# Shaping a minibinder against a DUF2378 family protein

An arginine, long and positively charged, stands out from a helix of the target, a DUF2378 family protein. Other arginines lie nearby, as does a hydrophobic surface rich in methionine. The binder is a 65-residue miniprotein with three helices.

Target sequence: MESTSLQARTPTHTAQLRIPSCVFEGLFVRGMQPHAALVKALALEGYDPRCPEVDYPIQVWKRCVSQARYLAYGTLSDDEAYRALGRQLSEGFAKTPLGRIAVVGLPMMGPARALERLPRYLGMMGRAEVQVQSVSLGERVRRVSISDVHSPPELYVGALEVVLEHAHAHQPIIHVDDRSPQGFRLLVRW

Starting binder: MKNLTKKEKNKIIKAFLVLAILFPDNEDEYAELEKIFNKHFMENEPDFTESEIEFIISVYEKVFN

Predicted complex (target, then binder):
């Protein structure tokens, strides 16, 4: 039974998922500029920006994002808070050494190709296991299915808004239009 | 130019690597570049081999020339 499932041979186990330090730096140092209370909370969860590790277990990332959600955006709904954090993640990542280089290519790609290259960007951020399927629904409309079960979908919405802005999209609009136990789906227009 | 430290050379090589990864349609080239990235990119002072550097640059030139 178990040995015959392609899923049993394919999926990366959560315990093996590690998030590079530059992703934390992007969000928590360069994007958010956190107040002392948040810095302390992040350190208690395992991320000290003054003494960064090379990478961290994904569970540390998830707890840190949760702390930032509640300490920085406690008055917002979950959707609004995670969208804001997603924007800060991409804005801050673009200021890291890796991200500064990665964003140089976005205007050359344009919005459609940037969305097609999303798996490559995710791989640079330690999430090569995330499956992405992008389908064109029109000249400036794509449906993007994402198999990430560890991030709130609105984190992707905020992050992709910034990516598309770097790719020179005109007024990008992104909605979560489906959720399932395996991931979620975005409708992307620009 | 004569005064590039190893750190400065690595920064330039990392830039070519990131740009070379994002554009090729050839999946074999992408897979090989991804291995190099995963091996080295997050290291403070990576030791890129000469063949890795040549491959990175060759893909970059193919894509951007």
């Amino acid at each position: 039974m178990e040995s015959t499932s392609l899923q049993a041979r394919t999926p990366t186990h959560t315990a093996q998922l590690r998030i590079p330090s530059c992703v934390f730096e992007g969000l928590f140092v360069r994007g958010m500029q956190p107040h002392a209370a948040l810095v302390k909370a992040l350190a208690l969860e395992g991320y000290d920006p003054r003494c960064p590790e090379v990478d961290y277990p994904i569970q540390v990332w998830k707890r840190c994002v949760s702390q930032a959600r509640y300490l920085a955006y406690g008055t917002l709904s979950d959707d609004e808070a995670y969208r804001a954090l997603g924007r800060q993640l991409s804005e801050g990542f673009a200021k890291t050494p890796l991200g500064r280089i990665a964003v140089v290519g976005l205007p050359m790609m344009g919005p459609a190709r940037a969305l097609e290259r999303l798996p490559r960007y995710l791989g640079m951020m330690g999430r090569a296991e995330v499956q992405v399927q992008s389908v064109s629904l029109g000249e400036r409309v794509r449906r993007v299915s994402i198999s990430d079960v560890h991030s709130p979908p609105e984190l992707y919405v905020g992050a992709l808004e910034v990516v598309l802005e770097h790719a020179h999209a005109h007024q990008p609009i992104i909605h979560v239009d489906d959720r399932s136990p395996q991931g979620f789906r975005l409708l992307v227009r620009w | 130019m004569k005064n590039l430290t190893k750190k400065e050379k690595n920064k330039i090589i990392k830039a070519f690597l990131v740009l070379a990864i994002l554009f090729p349609d050839n999946e074999d080239e992408y897979a090989e570049l991804e291995k190099i990235f995963n091996k080295h990119f997050m290291e403070n002072e990576p030791d890129f081999t000469e063949s890795e550097i040549e491959f990175i640059i060759s893909v970059y030139e193919k894509v951007f020339n």

Every structure here is generated by a model, and every effect on binding is computed from those structures rather than measured. Each candidate is made from the baseline, the best design so far, and compared with it.

## 1. Val18Ala

For the binder carrying Val18Ala, the predicted association with the target is disfavored relative to the baseline. Position 18 lies in the binder's first helix. Alanine suits a helix well but offers less hydrophobic surface than valine, which may be the cost here. Neither design can be placed reliably on the target, so contacts cannot confirm this. The starting design remains the baseline.

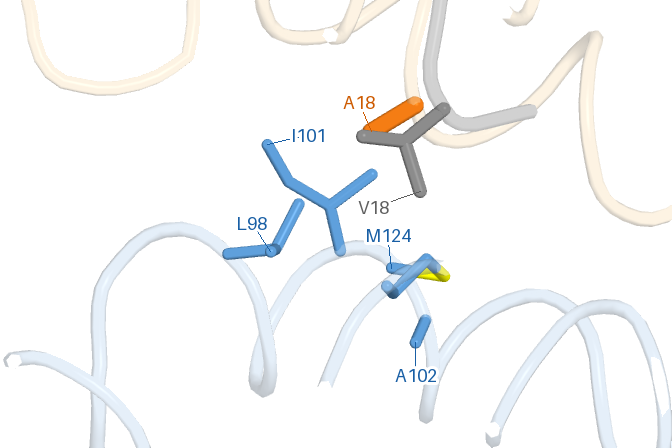
Val18Ala, with the old side chain in gray, the new one in orange, and target residues Leu98, Ile101, Ala102 and Met124 in blue. These views use one predicted model apiece and draw its polar contacts as dashes; the discussion ignores those that don't recur across predictions.

## 2. Phe64Ser

Once Phe64Ser is introduced, the binder is expected to bind the target about as before. A large aromatic side chain at the end of the third helix becomes small and polar. The serine makes no lasting contact with the target, and the baseline's placement is too uncertain to show what the phenylalanine does. The change is not kept.

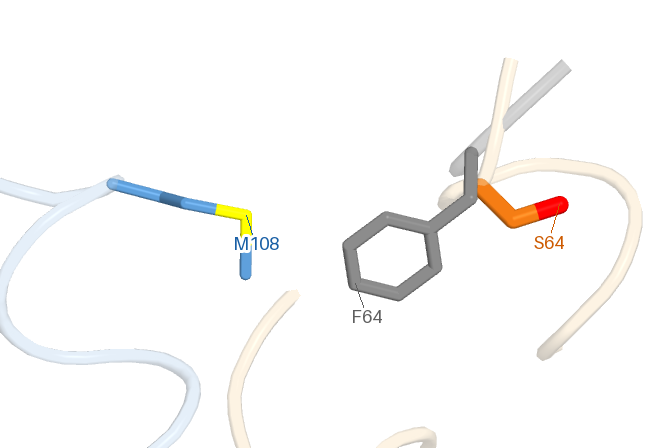
Phe64Ser, shown with Met108 of the target.

## 3. Leu22Tyr + Asp25Glu

At a glance, Leu22Tyr + Asp25Glu seems to hurt predicted binding. Tyrosine brings a bulky ring and a hydroxyl to the first helix, while glutamate keeps the charge in the following loop but extends its reach. With no dependable binding geometry before or after, contacts do not explain the decline, and neither change can be singled out. Both are dropped.

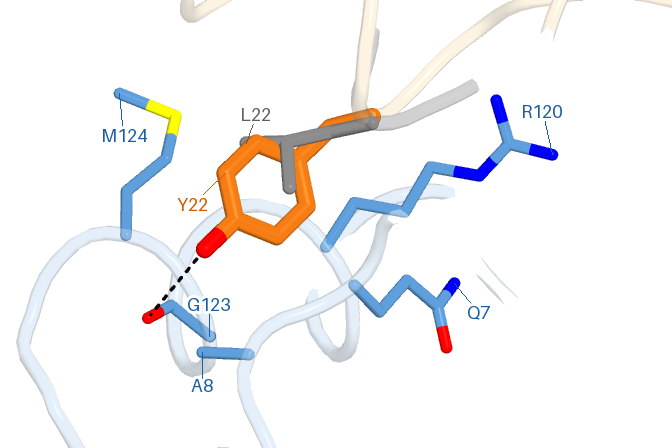
Leu22Tyr, with the old binder superimposed on the new pose, alongside target residues Gln7, Ala8, Arg120, Gly123 and Met124.

## 4. Leu22Ile + Phe41Tyr

Carrying Leu22Ile + Phe41Tyr, the binder is probably no different from the baseline in modelled affinity. Both changes are conservative: isoleucine moves a branch closer to the backbone of the first helix, and tyrosine adds a hydroxyl to a ring in the loop after the second. The binder still has no settled position on the target, so the tie says little about either site. The baseline stays.

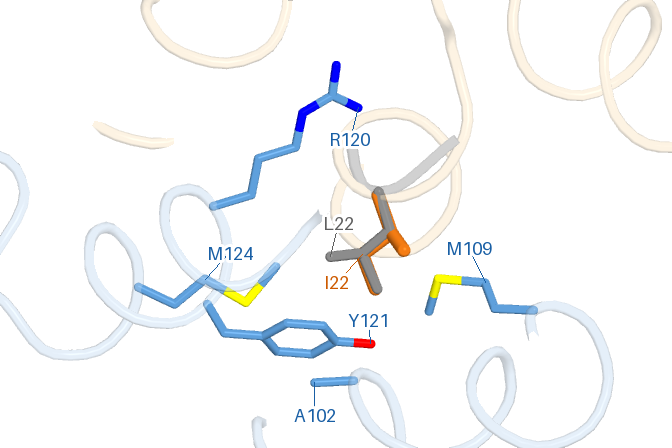
Leu22Ile among target residues Ala102, Met109, Arg120, Tyr121 and Met124.

## 5. Lys11Trp + Val18Thr + Phe37Val

With Lys11Trp + Val18Thr + Phe37Val, the computed association is less favorable than the baseline's. The first helix trades a charge for a large ring, and a valine for a polar residue of similar shape. The second helix loses an aromatic side chain. Reduced hydrophobic surface at binder positions 18 and 37 is a plausible cause, but neither complex is defined well enough to tell. None of the changes is kept.

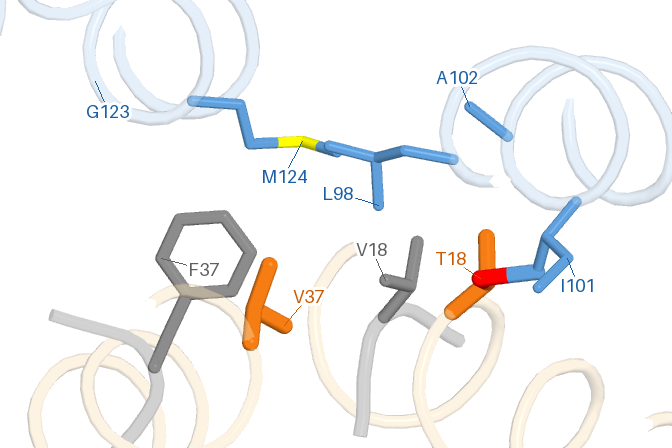
Val18Thr and Phe37Val, with target residues Leu98, Ile101, Ala102, Gly123 and Met124.

## 6. Val18Ala + Glu27Asp + Phe41Tyr

Once Val18Ala + Glu27Asp + Phe41Tyr is in place, the binder is predicted to hold the target more loosely. Two earlier changes return, joined by a shorter acid in the second helix. Again there are no trustworthy contacts to compare. Val18Ala is unfavorable alone and could account for the result, though the others may contribute. The baseline is unchanged.

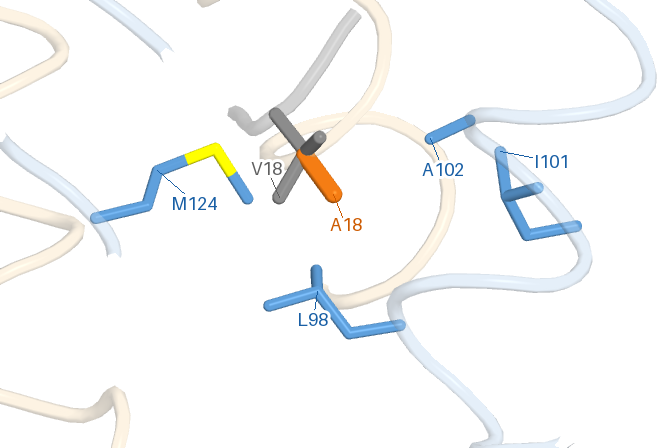
Val18Ala, shown with Leu98, Ile101, Ala102 and Met124 of the target.

## 7. Tyr30Gln + Phe37Val

A quick look at Tyr30Gln + Phe37Val suggests that it hurts modelled binding. Both changes strip rings from the second helix. Such rings can support a small protein's core as well as its interface, so either might suffer, but the uncertain placement of both designs leaves the cause open. The pair is set aside.

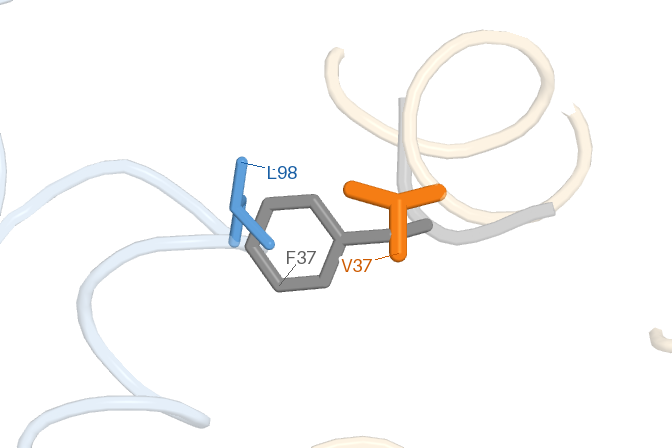
Phe37Val and the target's Leu98, with the old binder overlaid on the new pose.

## 8. Phe23Trp + Asp25Gln + Tyr30Phe

Carrying Phe23Trp + Asp25Gln + Tyr30Phe, the design is predicted to be a weaker binder than the baseline. The ring ending the first helix grows, the adjoining loop loses a negative charge, and the second helix loses a hydroxyl. Removing an acid could matter near the target's arginines, but without a reliable arrangement of the two proteins that is conjecture. The starting design stands.

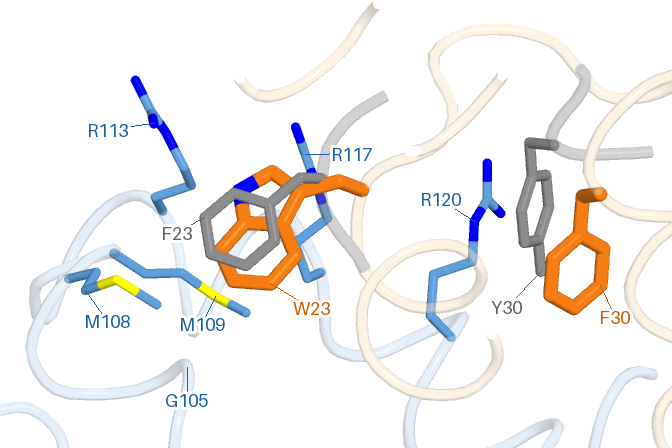
Phe23Trp and Tyr30Phe, with target residues Gly105, Met108, Met109, Arg113, Arg117 and Arg120.

## 9. Phe16Arg + Lys35Glu + Met42Phe

For the binder carrying Phe16Arg + Lys35Glu + Met42Phe, the predicted association is strongly favored over the baseline. The binder, previously hard to place, now takes a defined position. Its Phe42, in the loop after the second helix, rests against the target's Pro20, Cys22 and Leu98, a nonpolar patch that plausibly suits a rigid ring better than a flexible methionine.

The binder's Arg16 in the first helix and Glu35 in the second make no consistent contact with the target. They could still help indirectly, for example by making the surface more polar or shifting its charge so that rival orientations lose their appeal. The phenylalanine therefore cannot take sole credit. All three changes enter the new baseline.

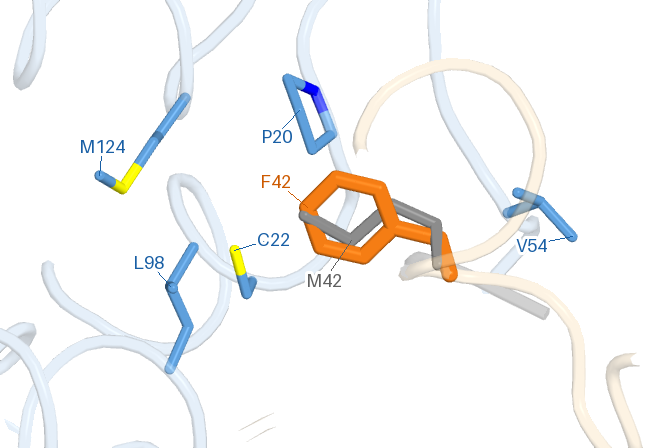
Met42Phe, with target residues Pro20, Cys22, Val54, Leu98 and Met124.

## 10. Asp25Val + Glu27Asp + Phe64Leu

Once Asp25Val + Glu27Asp + Phe64Leu is introduced, the binder is expected to bind more loosely. In the baseline, the binder's loop residue Asp25 forms a salt bridge with the target's Arg117, which the uncharged valine only grazes. The binder's Glu27 pairs with the target's Arg120, and aspartate loses that bridge, presumably because it is too short. Matching charge is of limited use without reach.

In the third helix, leucine also gives up the contact between the binder's Phe64 and the target's Met108. New packing of the binder's Phe23 against the target's Arg113 apparently does not compensate. The losses cannot be weighed separately, and all three changes are discarded.

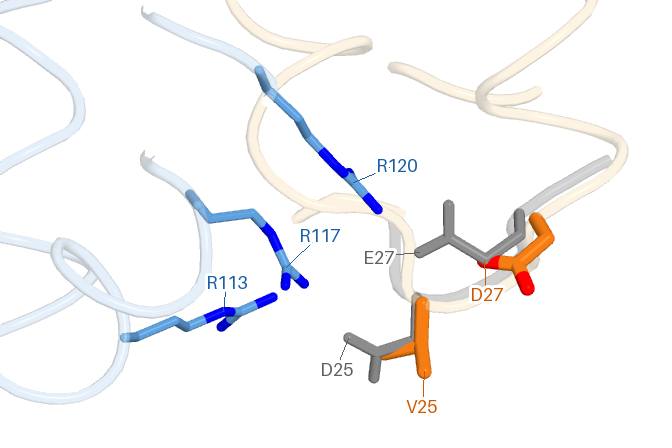
Asp25Val and Glu27Asp, with the target's Arg113, Arg117 and Arg120.

## 11. Lys9Arg

On a quick pass, Lys9Arg seems neutral for predicted binding. The change preserves a positive charge in the first helix, and neither side chain engages the target in a sustained way, which fits the result. The baseline keeps its lysine.

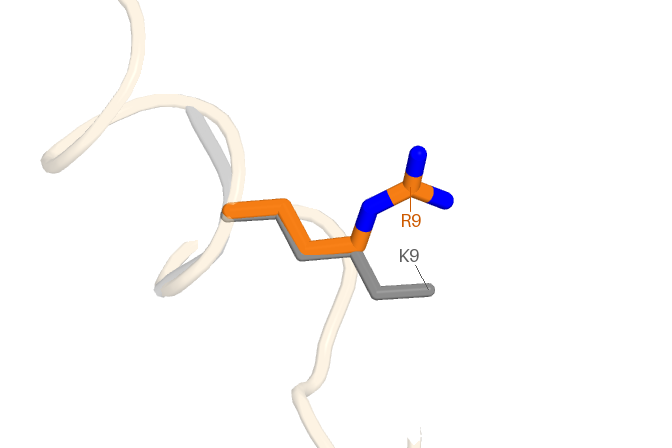
Lys9Arg, with no target residue near enough to be drawn.

## 12. Pro24Thr

Carrying Pro24Thr, the design is probably a stronger binder than the baseline, according to the prediction. Position 24 sits in the loop between the first two helices, and proline and threonine alike make backbone hydrogen bonds with the target's Arg117 and Arg120.

The contacts differ farther away, where the binder's Phe42 leaves the target's Cys22 and Leu98 for Met124 and Gly126. Removing proline's constraint on the backbone may let the binder settle differently, although the local contacts do not explain the gain. Thr24 joins the baseline.

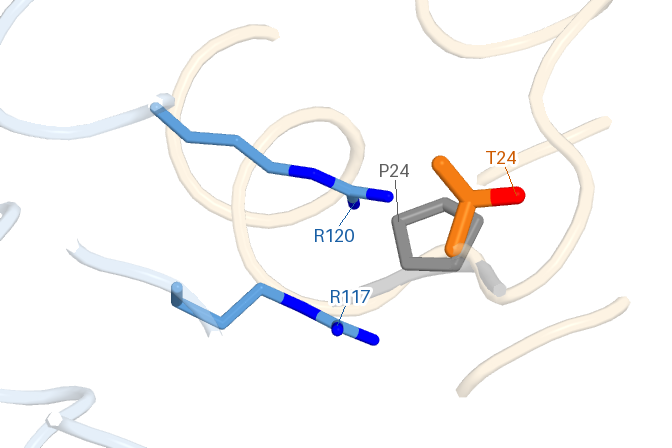
Pro24Thr, shown with Arg117 and Arg120 of the target.

## 13. Phe37Ile

With Phe37Ile, the computed association is strongly disfavored relative to the baseline. The binder's Phe37 reaches from the second helix to lie against the target's Leu98 and Met124, whereas isoleucine only brushes Met124. The loss spreads: the binder's Ile21 no longer packs against the target's Arg120, and its Phe42 parts from the target's Met124 and Gly126.

Since this is a single change, it suggests that hydrophobicity alone is insufficient here. The ring's length and flat face probably help seat the wider interface, a reading consistent with both earlier candidates containing Phe37Val. Phe37 stays.

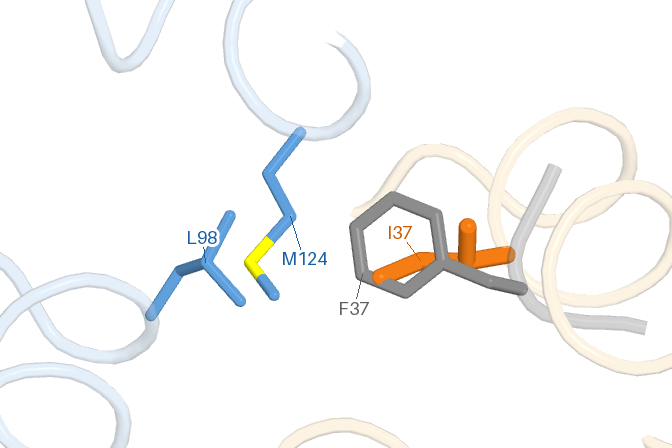
Phe37Ile, with the target's Leu98 and Met124.

## 14. Ile12Val + Leu19Asn

Once Ile12Val + Leu19Asn is in place, the binder is predicted to bind the target more tightly. Both changes fall in the first helix. Position 12 has no persistent target contact with either side chain. The binder's Leu19 leans on the target's Ile101, which asparagine hardly reaches.

Elsewhere, the binder's Phe42 returns from the target's Met124 and Gly126 to Cys22 and Leu98, and its Leu22 loses contact with the target's Met109. A smaller residue at position 19 may allow a better overall fit, but the contacts offer no clear explanation, and neither change is tested alone. Both are carried forward.

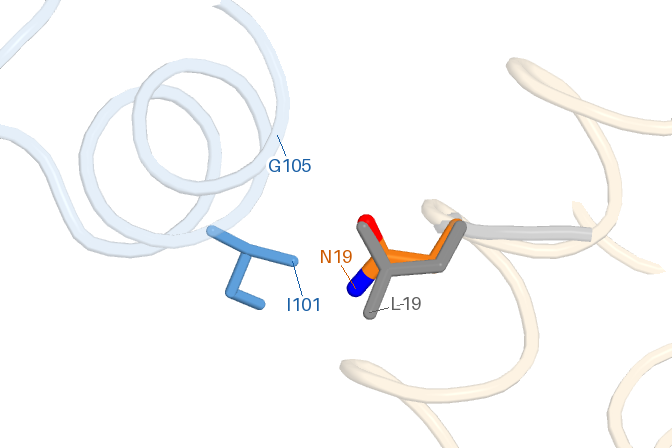
Leu19Asn, with target residues Ile101 and Gly105.

## 15. Thr5Ser + Glu32Ala

At first look, Thr5Ser + Glu32Ala seems to leave modelled binding unchanged. The opening loop loses a methyl group and the second helix loses an acid. Neither position holds a stable contact with the target before or after, which may be why both tolerate the changes. The baseline is retained.

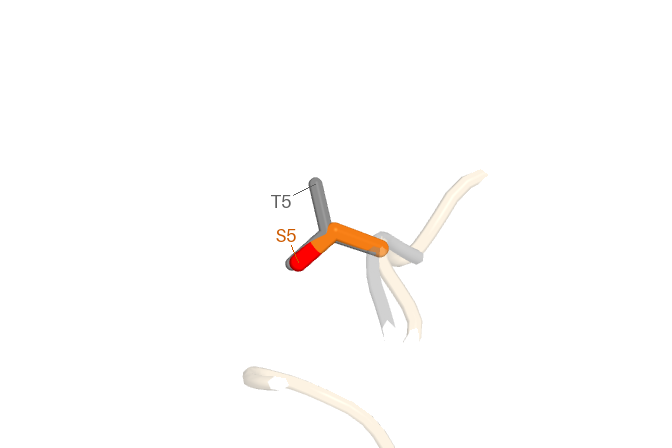
Thr5Ser, with no target residue close enough to appear.

## The final design and what the target wants

Candidate 14 is the best overall, with a confidently modelled interface and far better predicted binding than the start. It carries Ile12Val + Phe16Arg + Leu19Asn + Pro24Thr + Lys35Glu + Met42Phe.

Final binder: MKNLTKKEKNKVIKARLVNAILFTDNEDEYAELEEIFNKHFFENEPDFTESEIEFIISVYEKVFN

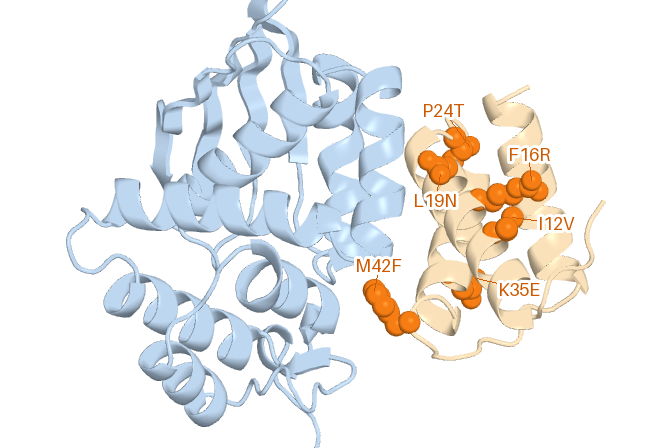
The whole final complex, with the target in pale blue, the binder in pale orange, and side chains that differ from the start as orange spheres.

The predictions favor a nonpolar face on the binder's first helix. Its Ala15 meets the target's Ile101, and its Val18 covers the target's Leu98, Ile101, Ala102 and Met124. Its Leu22 fits against the target's Ala102, Tyr121 and Met124, while its Phe23 lies over the target's Gly105, Met108 and Met109. The binder's Phe37, Phe41 and Phe42 extend this face around the target's Leu98, with the clearest case for a ring at position 37. Its Phe64 adds a contact with the target's Met108.

For the target's arginines, the predictions favor acids with enough reach: the binder's Asp25 pairs with Arg113 and Arg117, and its Glu27 with Arg120. Binder residues 21 to 24 add backbone hydrogen bonds to this cluster, with threonine preferred over proline at 24, and the binder's Tyr30 rests against the target's Arg120.

Above all, the predictions argue against replacing the binder's Phe37 with a smaller, branched side chain. They also disfavor trimming its Val18 to alanine and, less certainly because those changes come in groups, neutralizing its Asp25 or shortening its Glu27.